# Mutating a nanobody against a tail assembly protein

The target, a tail assembly protein or one domain of it: MSVVVIQSNNIIPIDFGQFELQFQISDDNLVKREEHLNAVMDVGDKAKELKDSESLPLVKEVCQKAFDDLFGPEAFEKVYALSGNSAMETASMLLQALNGVIIEYRKRVEASNDSFTKYLK

The starting binder, a nanobody: QVKLEESGGGLVQAGGSLRLSCAASGSVSSIKSQGWFRQAPGKEREFVADIYMKSGSTYYADSVKGRFTIYRDNYKNTVYLQMNSLKPEDTAVYYCNARLPGSDEDYWGQGTQVTVSS

Here is the predicted structure of the unmutated complex.
């Protein structure tokens, strides 16, 4: 008799209302999520010091890099269009997505740890 | 307190290169970001490039992307701006800027002139 190992669901869906993006859970993507979260926070801080004509392109660029890196090409364009072509609204939606992903991931880790501890008793 | 000293400006022909340096002294461990602005005669000061010390994130104005590179030498507390493929419209006084945590603490250098001739 072989021992069967069941793979966990490694996808966290992110609901934007009109469409869904999927976050692939992996060590690489979790690190990338953290790096992009920091970049969005930094550009938001920088934007406060610049004129709109200088800051909005920077915010847009940072958001585009994050969405496309984590969710594939065209992801940014879909979210940007949904936002009404607003770099700042897109950044807000990105922050909500990145924070929501880590909350859900931690819930899944806690559930796995509880099951693991149960078997070791 | 932070004190900034720019260097590396000068006269260069179009298509040429220059590297600006901004050496920071004083409370340098407190610097959140350091970068460059420029001001041409009769124009408002405009953003050029910036680097965040903790994350290493870099930002560039659209007018300089692909031509200018900002980077840091951690040993010298110095930020550099490598300017390639220079154009006459890059002619300006370039100012180093450093920002510290907290509300709006900005430090500025005295500026260095960059002149690009055709």
């Amino acid at each position: 008799m072989s021992v069967v190992v069941i793979q966990s669901n490694n996808i966290i869906p992110i609901d934007f209302g009109q469409f869904e993006l999927q976050f692939q859970i992996s060590d690489d993507n979790l690190v990338k999520r953290e790096e992009h979260l920091n970049a969005v926070m930094d550009v938001g801080d920088k934007a406060k010091e610049l004129k709109d004509s200088e800051s909005l392109p920077l915010v847009k660029e940072v958001c585009q890099k994050a969405f496309d890196d984590l969710f594939g090409p065209e992801a940014f364009e879909k979210v940007y269009a949904l936002s009404g072509n607003s770099a700042m609204e897109t950044a807000s939606m990105l922050l909500q997505a990145l924070n929501g992903v880590i909350i859900e991931y931690r819930k899944r880790v806690e559930a796995s740890n509880d099951s693991f501890t149960k078997y070791l008793k | 307190q932070v004190k900034l000293e720019e260097s590396g400006g000068g006269l260069v022909q179009a298509g040429g290169s220059l590297r600006l340096s901004c050496a920071a002294s004083g409370s340098v461990s407190s610097i959140k970001s350091q970068g460059w602005f420029r001001q041409a005669p009769g124009k408002e000061r405009e953003f050029v490039a910036d680097i965040y010390m903790k994350s290493g994130s870099t930002y560039y104005a659209d007018s300089v992307k692909g031509r200018f590179t900002i980077y840091r030498d951690n040993y010298k507390n110095t930020v550099y701006l490598q300017m390639n493929s220079l154009k006459p419209e890059d002619t300006a006084v370039y100012y180093c800027n450093a920002r510290l945590p907290g509300s709006d603490e900005d430090y500025w250098g005295q500026g260095t002139q960059v002149t690009v001739s055709s």

The site is mostly helical, with charged target residues (Asp42, Asp45, Lys46, Glu49) beside hydrophobic ones (Val43, Leu58, Val62). The binder meets it with all three CDR loops and part of its framework. Numbering is sequential along each chain, rather than by an antibody scheme.

Structures and outcomes alike are computed predictions, with nothing measured in a lab. Each round mutates the template, the best binder so far.

## Tyr52Phe and Ser55Tyr

Do Tyr52Phe and Ser55Tyr, both in CDR2, raise binding? They don't; predicted binding falls sharply. In the template, Tyr52 hydrogen-bonds to target Asp45 and the backbone of Asp42 and Lys46, while Ser55 bonds to target Asp42. The mutations remove both original hydroxyls, and the variant cannot be placed reliably.

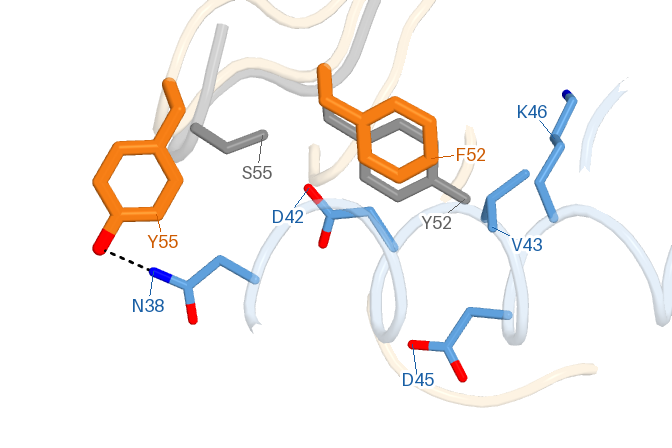
Tyr52Phe and Ser55Tyr near target Asp42, Asp45 and Lys46, with old side chains gray, new ones orange and target residues blue. Dashes in these pictures mark polar contacts in a single prediction; the text goes by what most predictions agree on, which may be fewer bonds.

## Lys32Leu and Tyr52Arg

True or false: Lys32Leu and Tyr52Arg strengthen binding? False; it is predicted to weaken. Leucine in CDR1 cannot keep Lys32's salt bridge to target Asp45. Arg52 gains one to target Glu49 but gives up the tyrosine's packing and hydrogen bonds. Either mutation could be responsible.

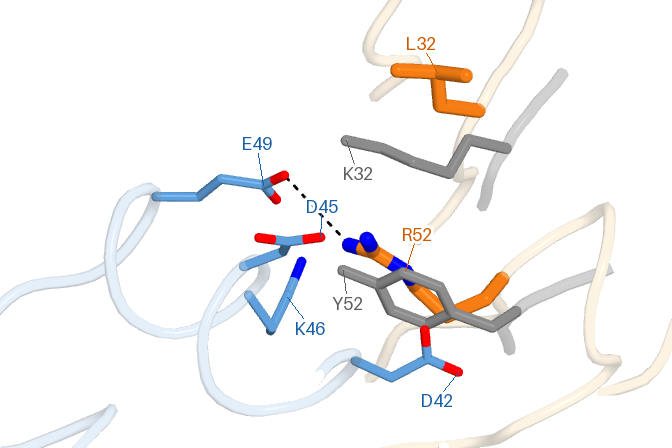
Tyr52Arg and Lys32Leu near target Asp42, Asp45, Lys46 and Glu49.

## Ser55Tyr

Does Ser55Tyr alone make a better binder? No, a far worse one in the prediction, with no dependable pose. Losing serine's hydrogen bond to target Asp42, or accommodating a bulky ring, may be the difficulty.

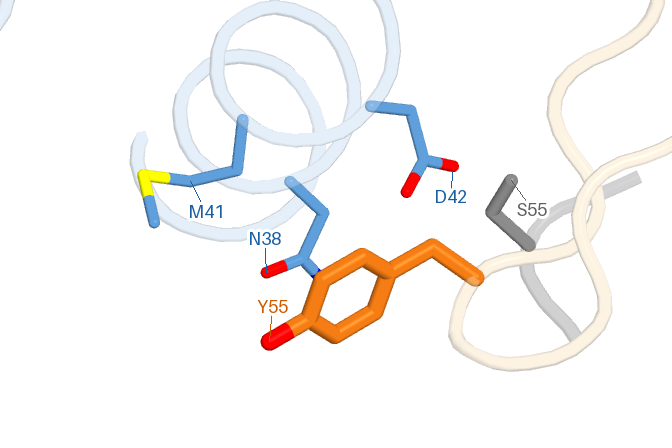
Ser55Tyr near target Asn38, Met41 and Asp42.

## Lys32Leu, Tyr52Phe and Tyr59His

Do Lys32Leu, Tyr52Phe and Tyr59His raise binding? They don't; modelled binding drops steeply and the pose is uncertain. Tyr59, in CDR2, normally rests on target Val43, Leu58 and Val62 and hydrogen-bonds to the backbone of target Ala39 and Val43. Histidine is smaller and more polar, but Lys32's salt bridge and Tyr52's hydroxyl go too, so the cause is unresolved.

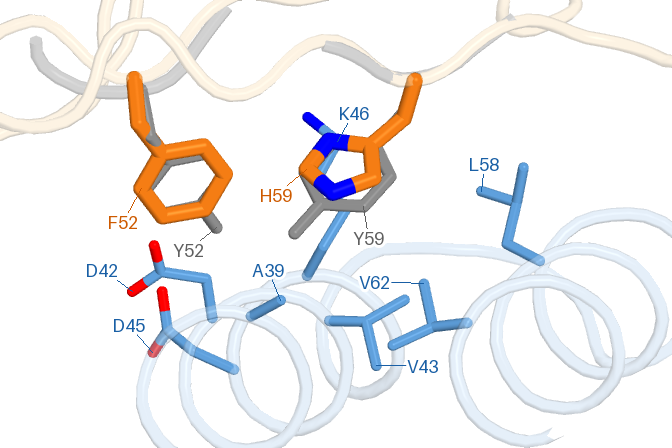
Tyr59His and Tyr52Phe laid onto the earlier pose, near target Asp42, Val43, Lys46 and Leu58.

## Tyr59Asn

True or false: Tyr59Asn strengthens binding? False; predicted binding is much weaker, and no convincing pose emerges. A short amide is probably a poor substitute for a ring over the target's hydrophobic patch.

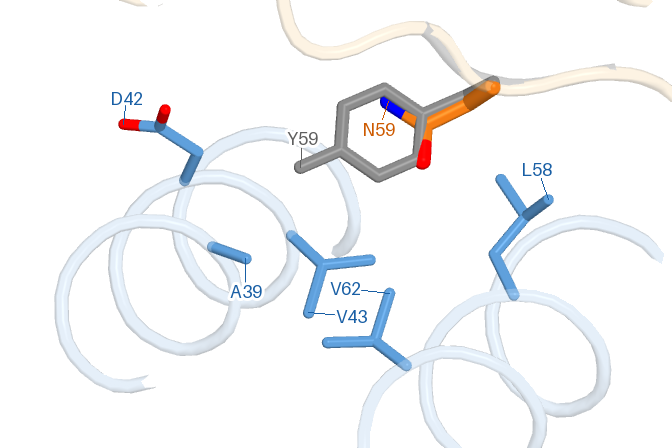
Tyr59Asn laid onto the earlier pose, near target Val43, Leu58 and Val62.

## Tyr52Phe, Ser55Tyr and Tyr59Phe

Do Tyr52Phe, Ser55Tyr and Tyr59Phe make a better binder? Yes, the prediction improves, and this becomes the template. Phe52 lies against target Asp42, Asp45 and Lys46, and Tyr55 against target Asn38. Phe59 keeps the hydrophobic patch covered, while binder Ser57 picks up a hydrogen bond to target Asp42.

Only Tyr59Phe separates this variant from the first round's, so it makes the difference in this background. Perhaps shedding that hydroxyl frees the loop to settle around its other rings.

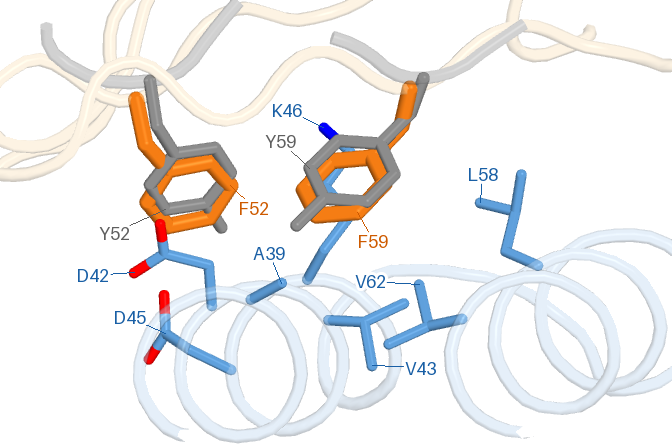
Tyr59Phe and Tyr52Phe near target Asp42, Val43, Lys46, Leu58 and Val62.

## Ser33Asn

Does Ser33Asn raise binding? It does in the model, and the template adopts it. Ser33, in CDR1, has no lasting target contact, whereas Asn33 hydrogen-bonds to target Glu49. The longer side chain likely brings a polar group within reach of the charged helix.

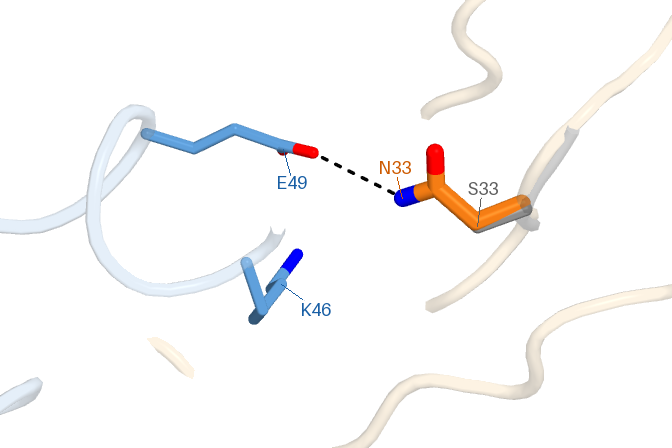
Ser33Asn near target Lys46 and Glu49.

## Asp50Phe, Ser57Phe and Arg99Asn

True or false: Asp50Phe, Ser57Phe and Arg99Asn strengthen binding? False; computed binding is far weaker, and the binder shifts. Two salt bridges disappear, from Asp50 in CDR2 to target Lys46 and from Arg99 in CDR3 to target Glu49, although Asn99 hydrogen-bonds to both partners. Phe57 touches target Ala39 but cannot keep serine's bond to target Asp42.

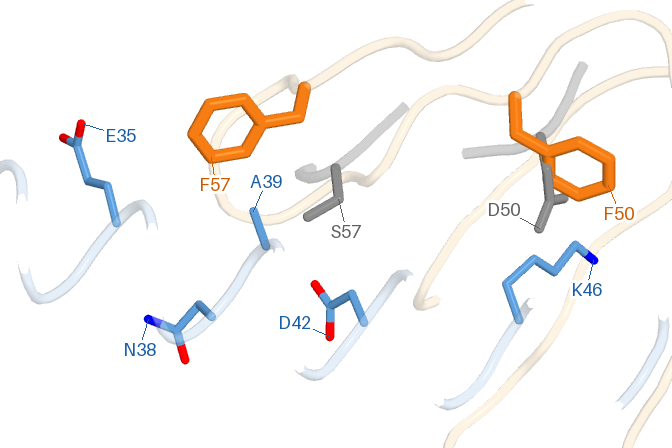
Ser57Phe and Asp50Phe near target Ala39, Asp42 and Lys46.

## Lys32His and Ser57Lys

Do Lys32His and Ser57Lys make a better binder? No, it is predicted to be much worse. His32 only grazes target Asp45, where lysine makes a salt bridge. Lys57 leans on target Ala39 and, despite its positive charge, does not pair with target Asp42. Both polar links are lost, and either could matter.

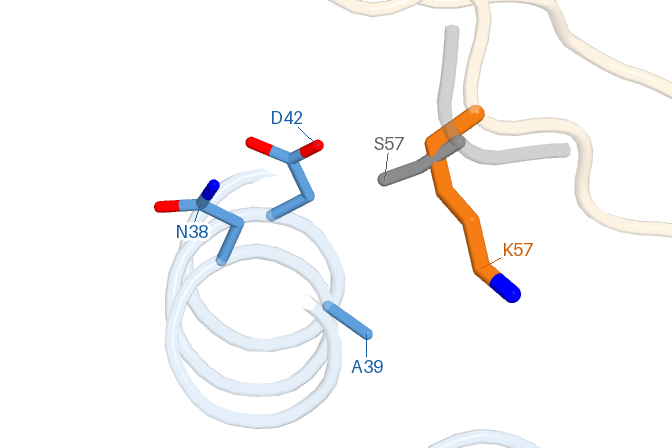
Ser57Lys near target Asn38, Ala39 and Asp42.

## Asp50Asn and Ser57Trp

Do Asp50Asn and Ser57Trp raise binding? They don't; predicted binding falls greatly, leaving no trustworthy pose. Asparagine keeps aspartate's shape without the charge that pairs with target Lys46. Tryptophan may also crowd the spot where serine meets target Asp42.

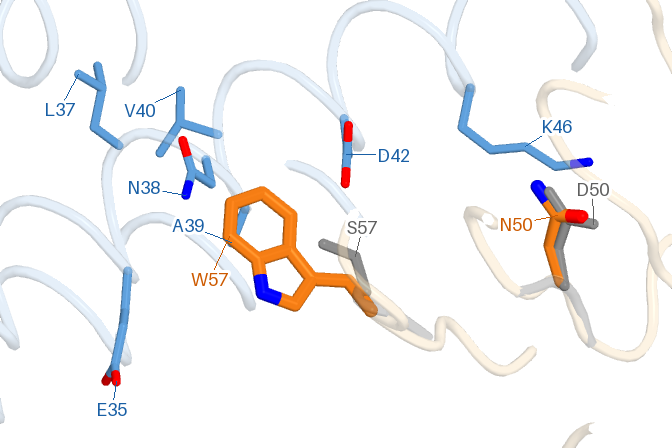
Ser57Trp and Asp50Asn laid onto the earlier pose, near target Ala39, Asp42 and Lys46.

## Asn33Asp

True or false: Asn33Asp strengthens binding? False; modelled binding is essentially unchanged, and the template keeps Asn33. Aspartate exchanges the hydrogen bond to target Glu49 for a salt bridge to target Lys46, and binder Arg99 gains one to target Asp45. But Asp33 sits near the like charges of target Asp45 and Glu49, so attraction and repulsion may cancel.

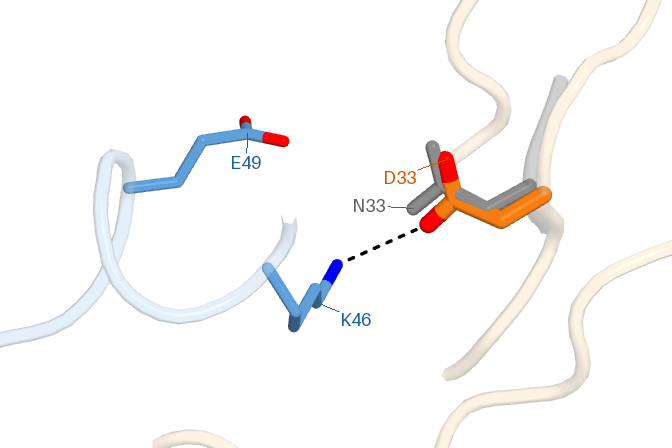
Asn33Asp near target Lys46 and Glu49.

## Asp50Leu

Does Asp50Leu make a better binder? No, a far worse one by prediction. Leucine touches target Lys46 and Leu58 but forms no salt bridge. The pose moves, breaking binder Lys32's link to target Asp45 and binder Asn33's to target Glu49. This single mutation suggests that Asp50's charge helps hold the interface in register.

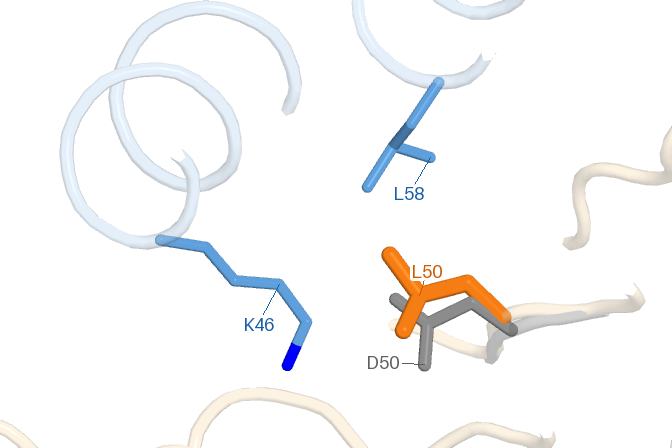
Asp50Leu near target Lys46 and Leu58, with the old binder laid onto the new pose.

## Tyr55Ser and Phe59Tyr

Do the reversions Tyr55Ser and Phe59Tyr raise binding? They don't; computed binding drops sharply. Ser55 again hydrogen-bonds to target Asp42, and Tyr59 to the backbone of target Ala39. However, the packing on target Asn38 goes, as does binder Ser57's hold on target Asp42. The template's CDR2 residues seem to work as a set.

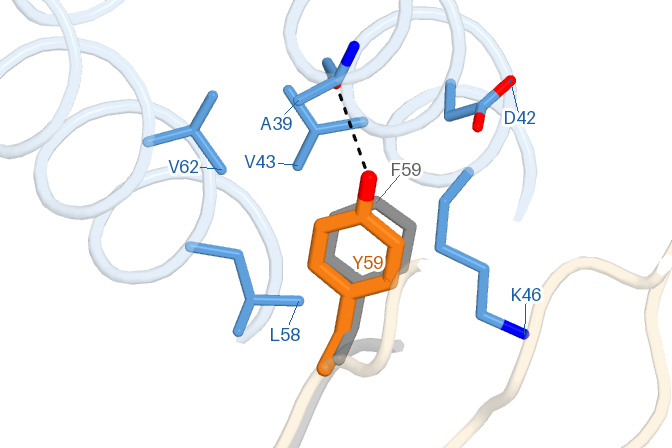
Phe59Tyr near target Ala39, Val43, Leu58 and Val62.

## Tyr55Leu and Arg99Ser

True or false: Tyr55Leu and Arg99Ser strengthen binding? False; the prediction is weaker. Leu55 still rests on target Asn38, while Ser99 offers target Glu49 a hydrogen bond in place of a salt bridge. The lost charge is a plausible cause, though the lost ring may contribute.

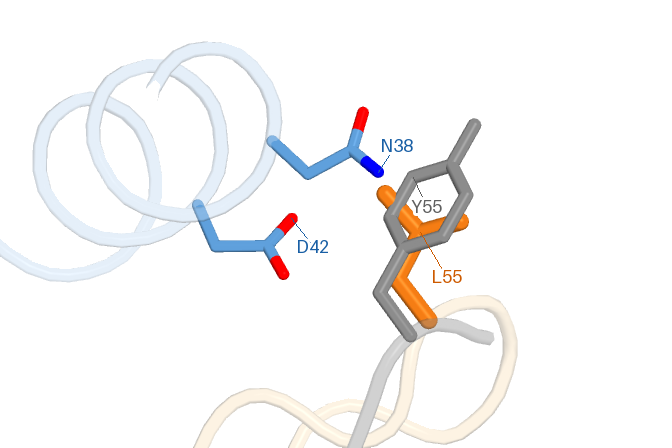
Tyr55Leu near target Asn38 and Asp42.

## Phe59Pro

Does Phe59Pro make a better binder? No, it is modelled as worse. Phenylalanine spans target Asp42, Val43, Lys46, Leu58 and Val62, of which proline reaches only Leu58. Its compact ring probably leaves too much of the patch uncovered.

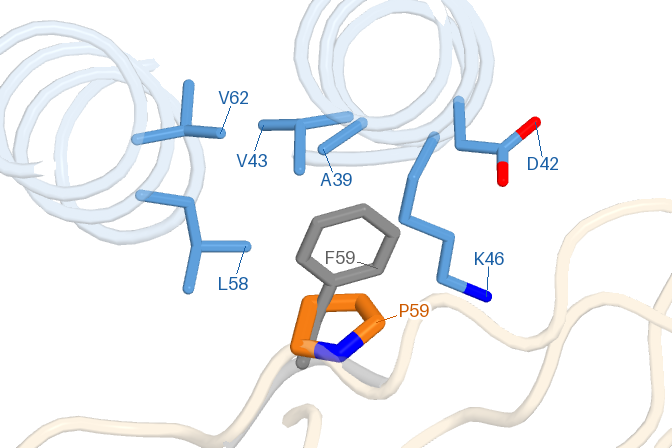
Phe59Pro near target Val43, Leu58 and Val62.

## Asp50Ser, Ser57Ala and Phe59Pro

Do Asp50Ser, Ser57Ala and Phe59Pro raise binding? They don't; predicted binding is far lower, with no reliable placement. The variant lacks the charge facing target Lys46, the hydroxyl facing target Asp42 and the aromatic ring. It fares worse than Phe59Pro alone, so the other losses appear to add to the cost.

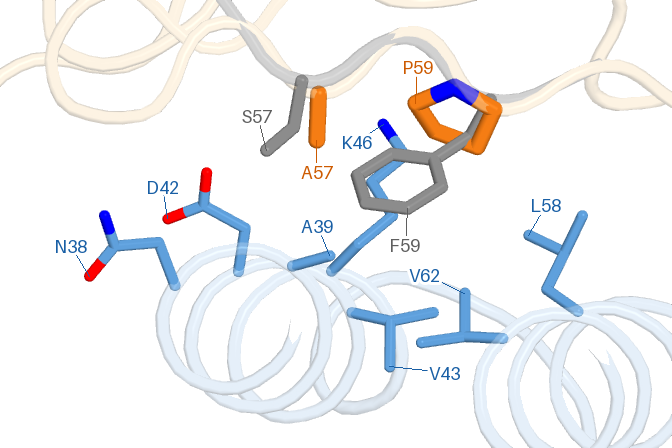
Phe59Pro and Ser57Ala laid onto the earlier pose, near target Asp42, Val43 and Leu58.

## Asp50Gln and Phe59Lys

True or false: Asp50Gln and Phe59Lys strengthen binding? False; expected binding is much weaker, and the pose is unresolved. Neutral glutamine cannot form a salt bridge with target Lys46, and lysine brings a charge to a position facing hydrophobic target residues. Either could be damaging.

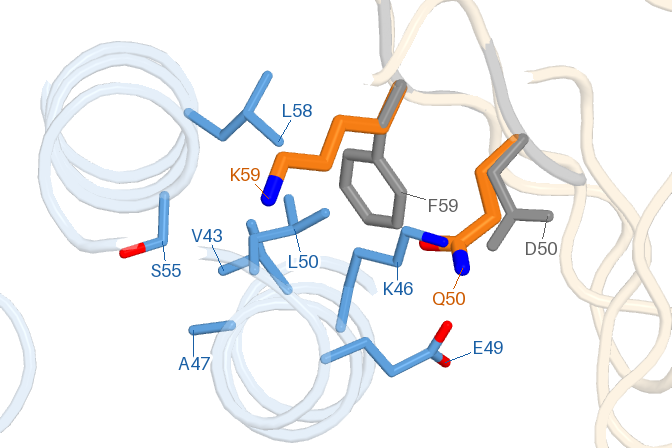
Phe59Lys and Asp50Gln laid onto the earlier pose, near target Val43, Lys46 and Leu58.

## Ser57Asn and Pro101Leu

Do Ser57Asn and Pro101Leu make a better binder? Yes, according to the prediction, and both enter the template. Asn57 preserves the hydrogen bond to target Asp42 while also touching target Ala39. Position 101, in CDR3, has no steady contact before or after. The contacts point toward Asn57, but an indirect effect of Leu101 cannot be excluded.

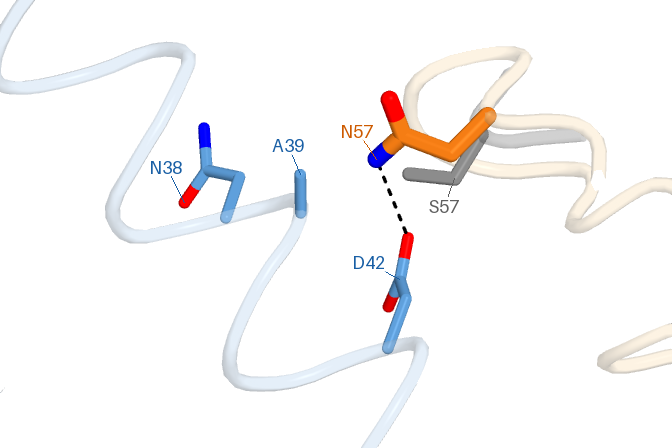
Ser57Asn near target Asn38, Ala39 and Asp42.

## What this target wants

The best design overall: QVKLEESGGGLVQAGGSLRLSCAASGSVSSIKNQGWFRQAPGKEREFVADIFMKYGNTFYADSVKGRFTIYRDNYKNTVYLQMNSLKPEDTAVYYCNARLLGSDEDYWGQGTQVTVSS

It carries Ser33Asn, Tyr52Phe, Ser55Tyr, Ser57Asn, Tyr59Phe and Pro101Leu. Its modelled interface is confident, and its predicted binding is far better than at the start.

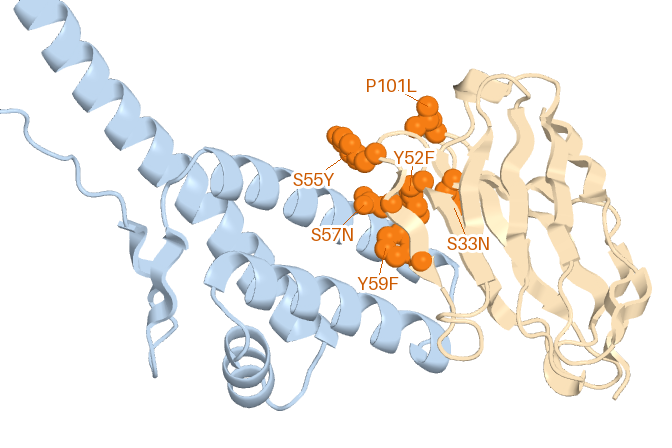
The final complex, with the target pale blue, the binder pale orange and side chains that differ from the start as orange spheres.

The predictions favor an aromatic CDR2, with binder Phe59 over target Val43, Leu58 and Val62, binder Phe52 along the charged helix and binder Tyr55 on target Asn38. These rings help in combination, as Tyr55 alone is predicted to do harm. Binder position 57 suits a small polar side chain that bonds to target Asp42, and position 33 takes asparagine or aspartate.

They also favor keeping matched charges. Binder Asp50 opposite target Lys46 has the clearest support, while binder Lys32 opposite target Asp45 and binder Arg99 opposite target Glu49 are only changed alongside other residues. The binder's framework contacts, through Phe37, Glu44, Phe47 and Lys65, persist but go untested.

On these predictions, a binder should avoid a neutral residue at 50, a small or charged one at 59 and, less certainly, a bulky one at 57.